The target is a Secretion system C-terminal sorting domain-containing protein from the Bacteroidota/Chlorobiota group, and the sequence shown may be just one domain of it. Domains of this family typically mark proteins for export from the cell. The binder is a nanobody. Structures and outcomes here are all computed, not measured: they are what a structure prediction model expects, and real binding may differ.

Target sequence: MKSNINGVLTEYKLGQNYPNPFNPSTKINFSLPERLFISLKIFNSLGEEIETLLNEEFEKGSYEYEWNAANLPSGIYFYKLQTDSFTETKKMILLK

Starting nanobody: QVQLQQSGGGLVQAGGSLRLSCAASGRTSSIKYVGWFRQAPGKEREFVGGILSSPPLSTYADSVRGRFTISRDDAKATVYLQMNSLKPEDTAVYYCATNSNGRPPKKASEFGIWGQGTQVTVSS

Predicted complex (target, then binder):
Amino acid sequence: MKSNINGVLTEYKLGQNYPNPFNPSTKINFSLPERLFISLKIFNSLGEEIETLLNEEFEKGSYEYEWNAANLPSGIYFYKLQTDSFTETKKMILLK
Amino acid sequence: QVQLQQSGGGLVQAGGSLRLSCAASGRTSSIKYVGWFRQAPGKEREFVGGILSSPPLSTYADSVRGRFTISRDDAKATVYLQMNSLKPEDTAVYYCATNSNGRPPKKASEFGIWGQGTQVTVSS
Repeated sequence: MKSNINGVLTEYKLGQNYPNPFNPSTKINFSLPERLFISLKIFNSLGEEIETLLNEEFEKGSYEYEWNAANLPSGIYFYKLQTDSFTETKKMILLK
Repeated sequence: QVQLQQSGGGLVQAGGSLRLSCAASGRTSSIKYVGWFRQAPGKEREFVGGILSSPPLSTYADSVRGRFTISRDDAKATVYLQMNSLKPEDTAVYYCATNSNGRPPKKASEFGIWGQGTQVTVSS
């Protein structure tokens, strides 16, 4: 089905974190069009995985994850939402 | 052994804001997920949103997304429902509820402990 009509959140979405830049907490929004196994992971500017935030199955819906980076240095970080058929990565800036 | 005490409801004009509180007492360390439900007269309770403490994740029904925010204060063992841009359609008795399941349920039948309910009335 091509359209789940205007205003219905039935597609993959990885939102830009807010606030951005952040100190030390930020919120990551994402949406799932169906029940899926997902991972949400944090990477540093060198591409190294530094934290796995989510790694499990979720129902269809809209979600908001609050990430606290108080123990990390200021810098550029990336968050990646991944499923079998969808991958998206976005950049965020920690400014302590 | 867990009890939920609600507060913060009342009458507000459309476009206004209210914050509901759900304060837990007793063995609060067993609380994993807090959900908010609402029930308008003659209707079944409907899911509004919920917050999981670990991972720190919240979810919202489509009808309130962008207008309502759930937060918590661990020191007070209290969960809040911040309701902004209120509409007459938001008029209902609001309930908080908890369970200890690992997956956040959206059905009222999956919750074992409920608050007493708080009336929210939104006038046009």

Residues are numbered sequentially along each chain shown, not by an antibody scheme.

The site on the target is mostly strand: L54, E56, F58 and the run G61 to E66, with T10, R35, E59 and K60 in nearby loops. It mixes aromatic surface (F58, Y63, Y65) with many glutamates and a few basic residues. In the starting model, the binder's CDR2 lies along the strand. Its P55 packs on the target's L54 and Y65, P56 on Y65, and L57 on F30, F58, Y63 and Y65. The backbones of P56 and S58 hydrogen-bond to the backbones of E66 and E64. The T59 side chain bonds to the backbone of S62 and packs on Y63. Framework R65 also bonds to S62, and in CDR3, K106 reaches the backbone of K60 while R103 sits near the like-charged R35.

### Variant 1: L57I

**Problem.** The parent is the starting design. Its L57, in CDR2, packs on the target's F30, F58, Y63 and Y65. What happens when this leucine becomes isoleucine?

**Solution.** Predicted binding is essentially unchanged, so the parent stays. I57 packs on the same target residues as L57 did. The likely reason is that the two side chains are both aliphatic and similar in size.

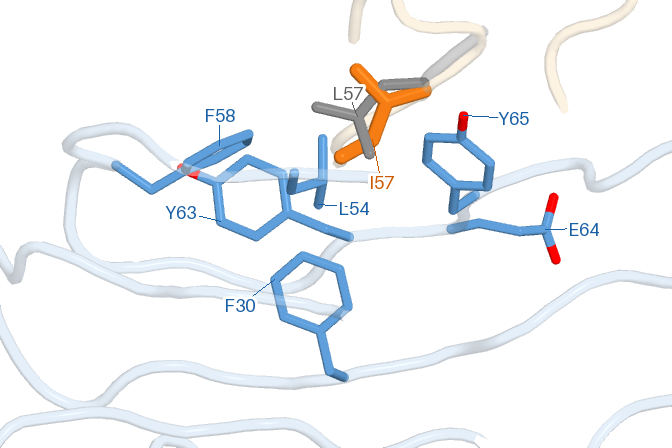
Close-up of L57I near the target's F30, F58, Y63 and Y65, with the old side chain gray, the new one orange and the target's residues blue. Each close-up shows one of several predicted models, with close polar atoms joined by dashes; the text follows the consensus of the predictions, so the two can differ.

### Variant 2: P55E, P56V, R103Q

**Problem.** Three swaps arrive together. P55 packs on the target's L54 and Y65; P56 packs on Y65 and pairs with E66 through its backbone; R103, in CDR3, lies close to R35, which carries the same charge. Does the set help?

**Solution.** The variant ranks worse, and the parent is kept. The model no longer places these residues with confidence. One plausible factor is E55, which puts a charge where proline offered nonpolar surface to L54 and Y65, but the swaps are not separated here.

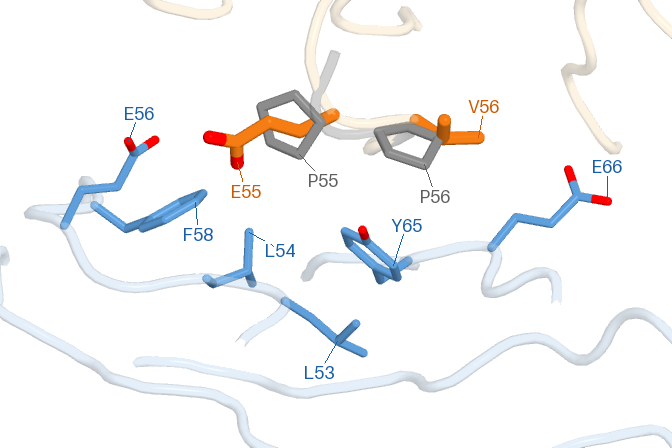
Close-up of P55E and P56V, with the target's L54, E56, Y65 and E66 among the residues drawn.

### Variant 3: P56S, S58T, R103K, K107S

**Problem.** P56 packs on the target's Y65 and its backbone bonds to E66. S58 bonds to E64, backbone to backbone. R103 is near R35, and K107 has no lasting contact with the target. What do these four swaps do as a group?

**Solution.** The modelled interaction gets weaker, so the parent remains. None of the four new residues has a dependable position in the model. Serine at 56 is small and polar, which may give Y65 less to pack against; the share due to each swap stays unknown.

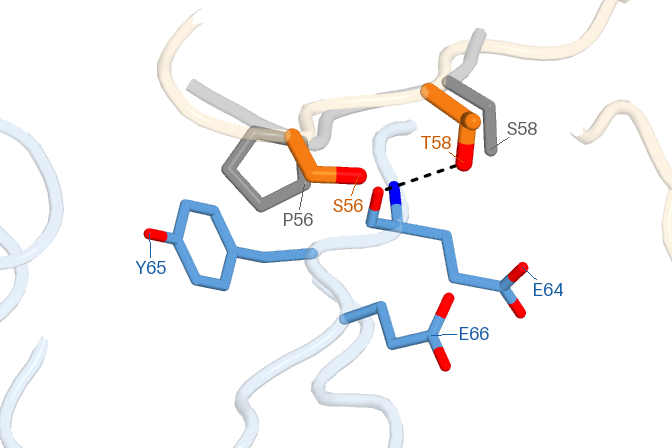
Close-up of S58T and P56S beside the target's E64, Y65 and E66.

### Variant 4: P55G, L57F, S58N, R103K

**Problem.** Now P55 (on the target's L54 and Y65), L57 (on F30, F58, Y63 and Y65), S58 (backbone to E64) and R103 (near R35) all change. Can a phenylalanine among the target's aromatics carry the group?

**Solution.** It does not: the predicted effect is negative, and the parent stands. The new residues have no reliable placement. Glycine has no side chain with which to replace the packing of P55, which may contribute, though the other swaps could matter as much.

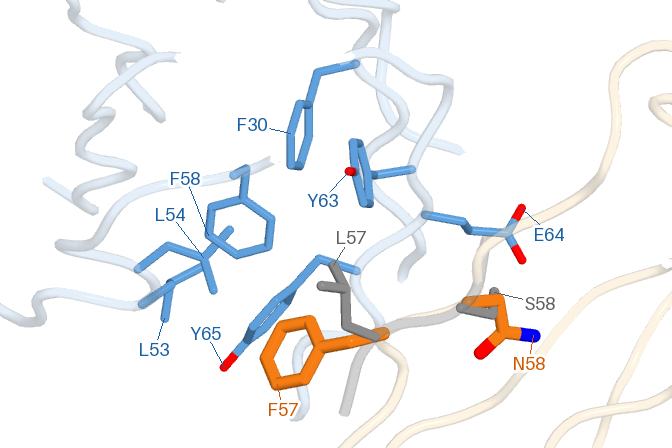
Close-up of L57F and S58N, laid onto the earlier design's pose, with the target's F30, F58, Y63, E64 and Y65 among the residues drawn.

### Variant 5: L57I, S58T

**Problem.** L57I returns, this time with its neighbour. L57 packs on the target's F30, F58, Y63 and Y65, while S58 uses its backbone to bond to E64. Does adding S58T to L57I change the verdict?

**Solution.** Yes, predicted binding is reduced, and the parent is retained. The model loses its confident placement of both residues. Since L57I alone is neutral in this parent, suspicion falls on S58T or on the pairing. The contacts do not say why such a modest swap should cost anything.

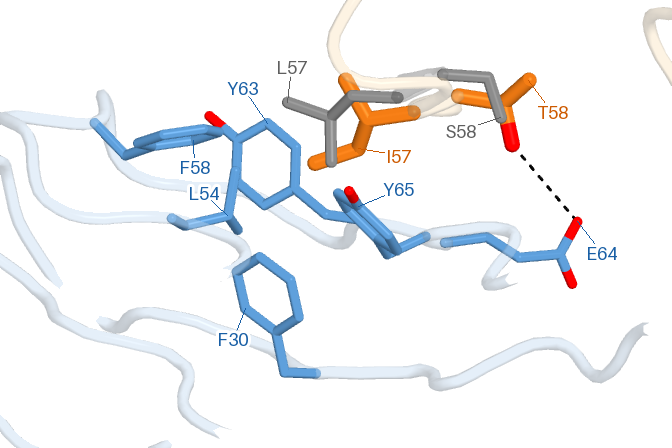
Close-up of L57I and S58T, with the target's F30, F58, Y63, E64 and Y65 among the residues drawn.

### Variant 6: L57K, S58R

**Problem.** The same positions take basic side chains. L57 packs on the target's F30, F58, Y63 and Y65, and S58 bonds to E64 through its backbone. With glutamates nearby, do positive charges pay off?

**Solution.** The pair is predicted to be deleterious, and the parent is unchanged. Neither new residue settles into a trusted position. A charged lysine is probably a poor substitute for leucine among nonpolar and aromatic side chains, although S58R may share the blame.

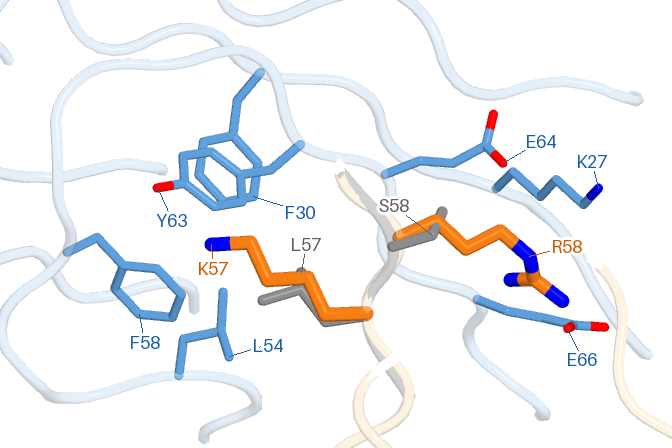
Close-up of L57K and S58R, laid onto the earlier design's pose, with the target's F30, F58, Y63, E64 and E66 among the residues drawn.

### Variant 7: R103K

**Problem.** R103 sits close to the target's R35, like charge facing like. Lysine keeps the positive charge on a different side chain. Is this single swap worth making?

**Solution.** It is predicted to be neutral, and the parent is not replaced. K103 does find partners, a salt bridge with the target's E56 and a hydrogen bond to the backbone of E57. Why these bring no gain is not evident from the contacts.

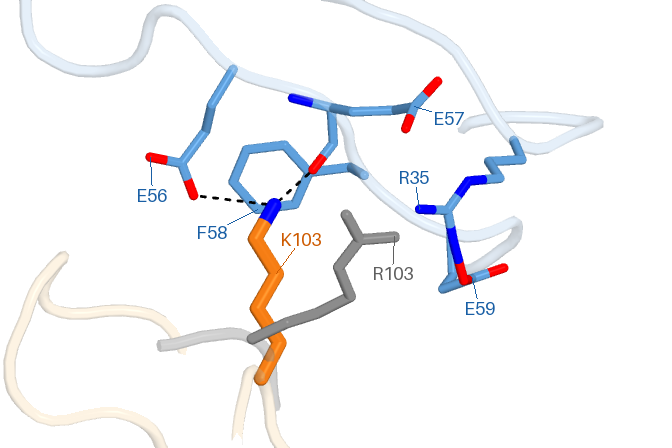
Close-up of R103K near the target's R35, E56 and E57.

### Variant 8: S58D, T59I

**Problem.** S58 bonds to the target's E64, backbone to backbone. T59 bonds through its side chain to the backbone of S62 and packs on Y63. What follows from an acidic residue at 58 and an aliphatic one at 59?

**Solution.** The variant ranks worse and is set aside. Neither residue is confidently placed any longer. D58 brings negative charge to a site already rich in glutamates, a likely handicap, but T59I changes at the same time and the two effects cannot be told apart.

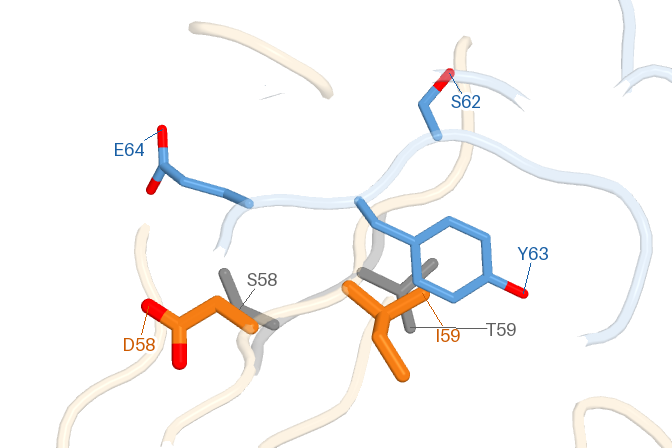
Close-up of S58D and T59I beside the target's S62, Y63 and E64.

### Variant 9: P56I, L57I, N99S, P104V

**Problem.** P56 packs on the target's Y65 and its backbone bonds to E66; L57 packs on F30, F58, Y63 and Y65. In CDR3, N99 and P104 have no lasting contact. How does this mix of swaps fare?

**Solution.** Predicted binding is improved, and this variant becomes the parent. I56 keeps the backbone bond to E66 and packs on E66 instead of Y65. I57 holds F58, Y63 and Y65 but lets go of F30, and P55 no longer packs on L54. S99 still touches nothing steadily. The clearest gain is V104, whose aliphatic side chain now packs on Y63; that may help, though no single swap is isolated.

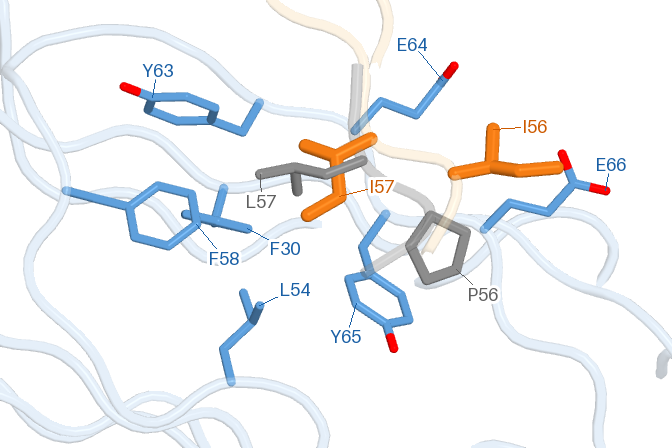
Close-up of L57I and P56I, with the target's F58, Y63, Y65 and E66 among the residues drawn.

### Variant 10: S54N

**Problem.** In the new parent, S54 belongs to CDR2 but has no steady contact with the target. Does a larger polar side chain find one?

**Solution.** No, and the modelled interaction is about as strong as before, so the parent stays. N54 also lacks a steady contact. The position probably lies too far from the target for this swap to matter.

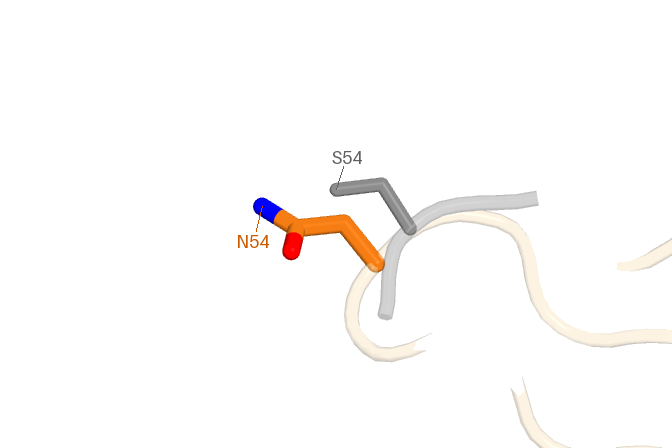
Close-up of S54N, with no target residue close enough to be drawn.

### Variant 11: T59I

**Problem.** T59 does two jobs: its side chain bonds to the backbone of the target's S62, and it packs on Y63. Isoleucine, tried earlier alongside S58D, now comes alone. Which job matters?

**Solution.** Predicted binding is reduced, and the parent keeps its threonine. I59 still packs on Y63, but the bond to S62 is gone, since an isoleucine side chain cannot hydrogen-bond. With only one swap made, the lost bond is the likely cause.

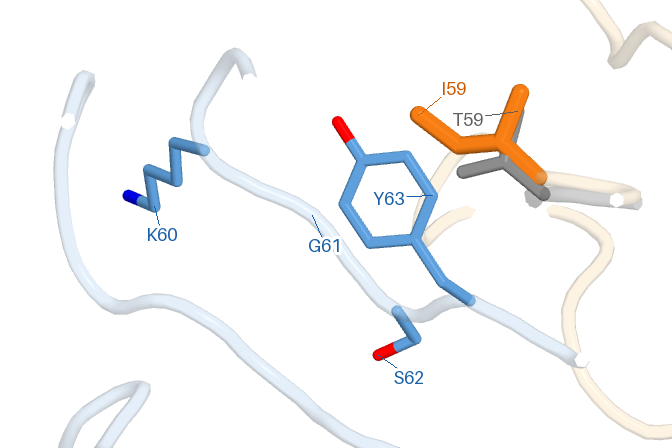
Close-up of T59I, with the target's S62 and Y63 among the residues drawn.

### Variant 12: I57V, S58K, T59V

**Problem.** I57 packs on the target's F58, Y63 and Y65; S58 bonds to E64 by its backbone; T59 bonds to the backbone of S62 and packs on Y63. Can three neighbours change at once?

**Solution.** This one ranks far worse, and the parent is untouched. The model has no firm placement for any of them. Valine at 59, like isoleucine, cannot make the side-chain bond to S62. That probably accounts for part of the loss, with the rest unassigned.

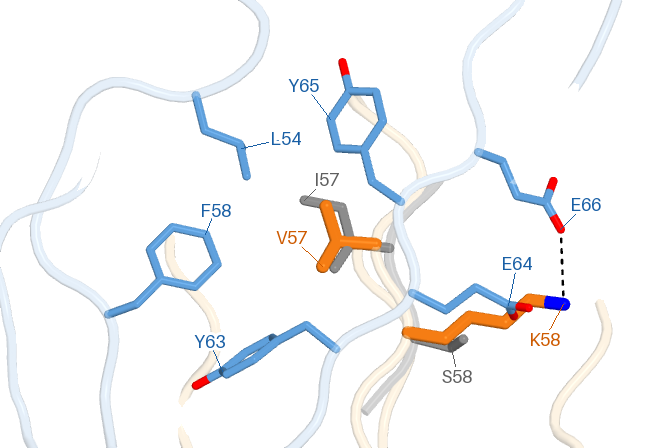
Close-up of I57V and S58K, with the target's F58, Y63, E64 and Y65 among the residues drawn.

### Variant 13: I56F, S58Q, R103F

**Problem.** I56 packs on the target's E66 and bonds to it through its backbone, and S58 bonds likewise to E64. R103 has no steady contact in this parent. Would more aromatic surface help?

**Solution.** The predicted effect is strongly negative, and the parent holds. All the swapped residues lose a confident position. Phenylalanine is bulkier than isoleucine and may fit less well at 56, but nothing here separates that from the other swaps.

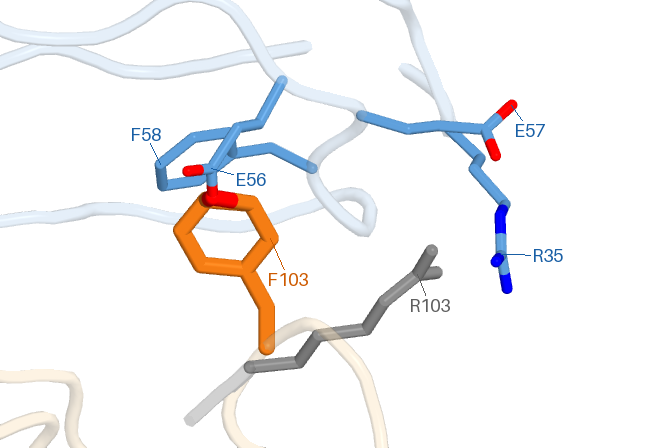
Close-up of R103F near the target's R35, E56, E57 and F58.

### Variant 14: R103K

**Problem.** The swap from Variant 7 is repeated in the newer parent, where R103 makes no lasting contact with the target. Is the answer the same?

**Solution.** It differs: the variant ranks better and becomes the parent. Yet K103 has no steady contact either, so the contacts leave the gain unexplained. The positive charge is retained, and the surroundings evidently affect the swap's value.

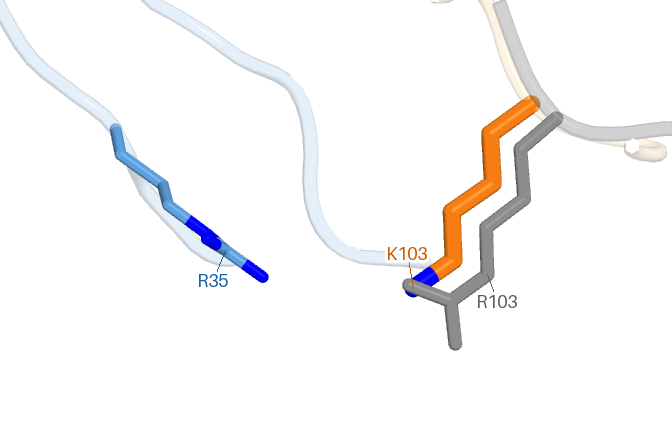
Close-up of R103K near the target's R35.

### Variant 15: P55H, I56E, S58A, T59I

**Problem.** P55 packs on the target's Y65; I56 packs on E66 and bonds to it by backbone; S58 bonds to E64 by backbone; T59 bonds to the backbone of S62 and packs on Y63. How much of this stretch can be rewritten?

**Solution.** Not this much: predicted binding is greatly reduced, and the parent remains. No swapped residue is placed with confidence. A glutamate at binder position 56 would set negative charge against the target's E66, a likely contributor. T59I, costly alone in an earlier parent, may add to it.

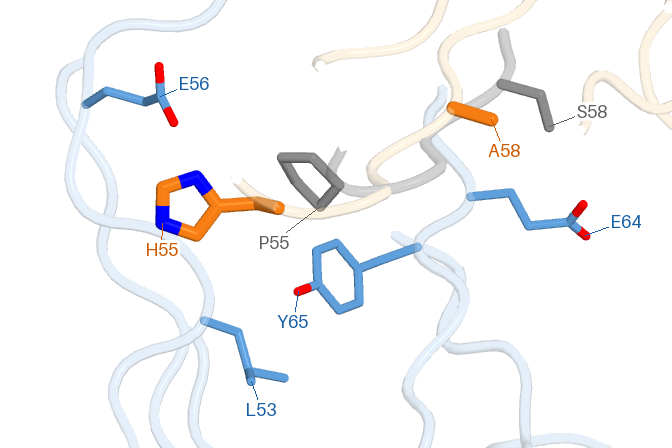
Close-up of P55H and S58A beside the target's L53, E56, E64 and Y65.

### Variant 16: Y33A, S53L, S58T

**Problem.** Y33, in CDR1, and S53, in CDR2, have no steady contact with the target. S58 bonds to E64, backbone to backbone. S58T has so far appeared only in weaker combinations. What happens in this company?

**Solution.** The modelled interaction gets stronger, and the variant becomes the parent. T58 keeps the backbone bond to E64, while A33 and L53 still touch nothing steadily. Elsewhere, V104 now packs on the target's F58 as well as Y63. This added nonpolar packing may explain the gain, but which swap brings it about is unclear.

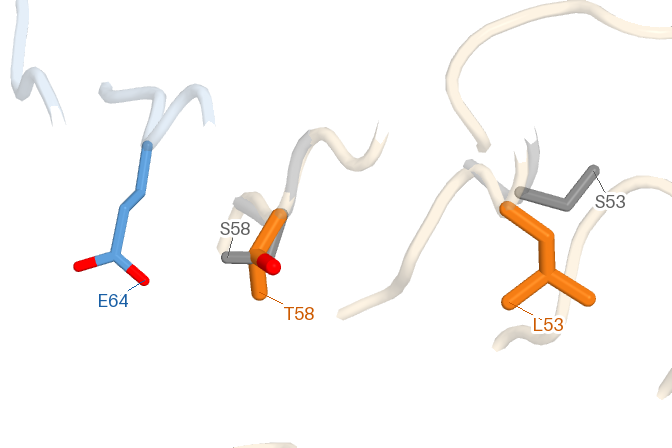
Close-up of S58T and S53L near the target's E64.

### Variant 17: P105L, K107R

**Problem.** P105 and K107, both in CDR3, have no lasting contact with the target. One swap brings in an aliphatic side chain, the other exchanges one basic residue for another. Does either find a use?

**Solution.** The pair is predicted to be beneficial and becomes the parent. R107 forms a salt bridge with the target's E59, though it also lies close to the like-charged R35. L105 gains no steady contact. The opposite charges of R107 and E59 are the likeliest source of the improvement, with any part played by P105L unknown.

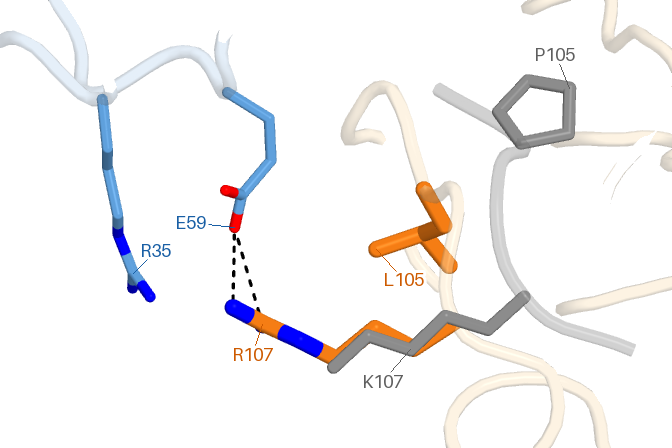
Close-up of K107R and P105L near the target's R35 and E59.

### Variant 18: I57F, T58I, T59S, R107S

**Problem.** I57 packs on the target's Y63 and Y65; T58 bonds to E64 by backbone; T59 bonds to the backbone of S62 and packs on Y63; R107 pairs with E59 near R35. Can all of these be exchanged?

**Solution.** The variant ranks far worse, and the parent stands. The new residues have no trustworthy positions. Serine at 107 is uncharged and cannot replace the salt bridge to E59, which probably hurts, but the CDR2 swaps may weigh as much.

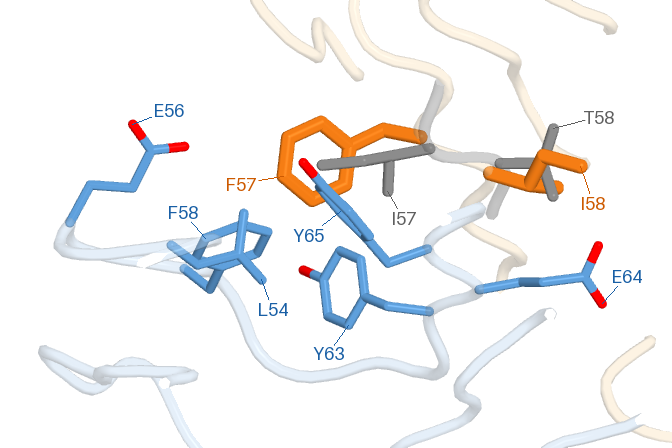
Close-up of I57F and T58I, with the target's F58, Y63, E64 and Y65 among the residues drawn.

### What this target wants from a binder

The best design overall is the parent left standing after Variant 18, first reached in Variant 17. It ranks far better than the starting nanobody.

Best design: QVQLQQSGGGLVQAGGSLRLSCAASGRTSSIKAVGWFRQAPGKEREFVGGILLSPIITTYADSVRGRFTISRDDAKATVYLQMNSLKPEDTAVYYCATSSNGKVLKRASEFGIWGQGTQVTVSS

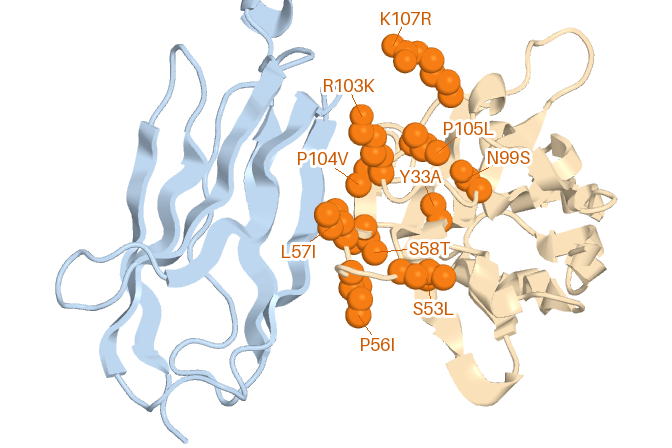
The whole final complex, with the target pale blue, the binder pale orange and the side chains that differ from the start shown as orange spheres.

The predictions favor a CDR2 that runs along the target's strand, its backbone at 56 and 58 bonded to E66 and E64. Proline at 55 packs on Y65, and every group that replaces it ranks worse. Position 56 does best with isoleucine, while valine, serine, phenylalanine and glutamate appear only in losing groups. At 57, leucine and isoleucine serve equally well when compared directly, against aromatic neighbours that include Y63 and Y65. Position 58 accepts serine or, in the right company, threonine.

Threonine at 59 has the firmest support, because its side chain bonds to the backbone of S62 and isoleucine alone is worse. In CDR3, the predictions favor valine at 104 against F58 and Y63, and arginine at 107 to pair with E59. Lysine at 103 ranges from neutral to helpful, for reasons the contacts do not show. K106, never varied, bonds to the backbone of K60 and to Y63, and R65, also never varied, packs on S62.

What to avoid, on these predictions, is charge in the 55 to 58 stretch, loss of the hydrogen-bonding side chain at 59, and rewriting several CDR2 contacts at once. Except at 59, most of these warnings come from swaps made together, so they are guides to test one at a time.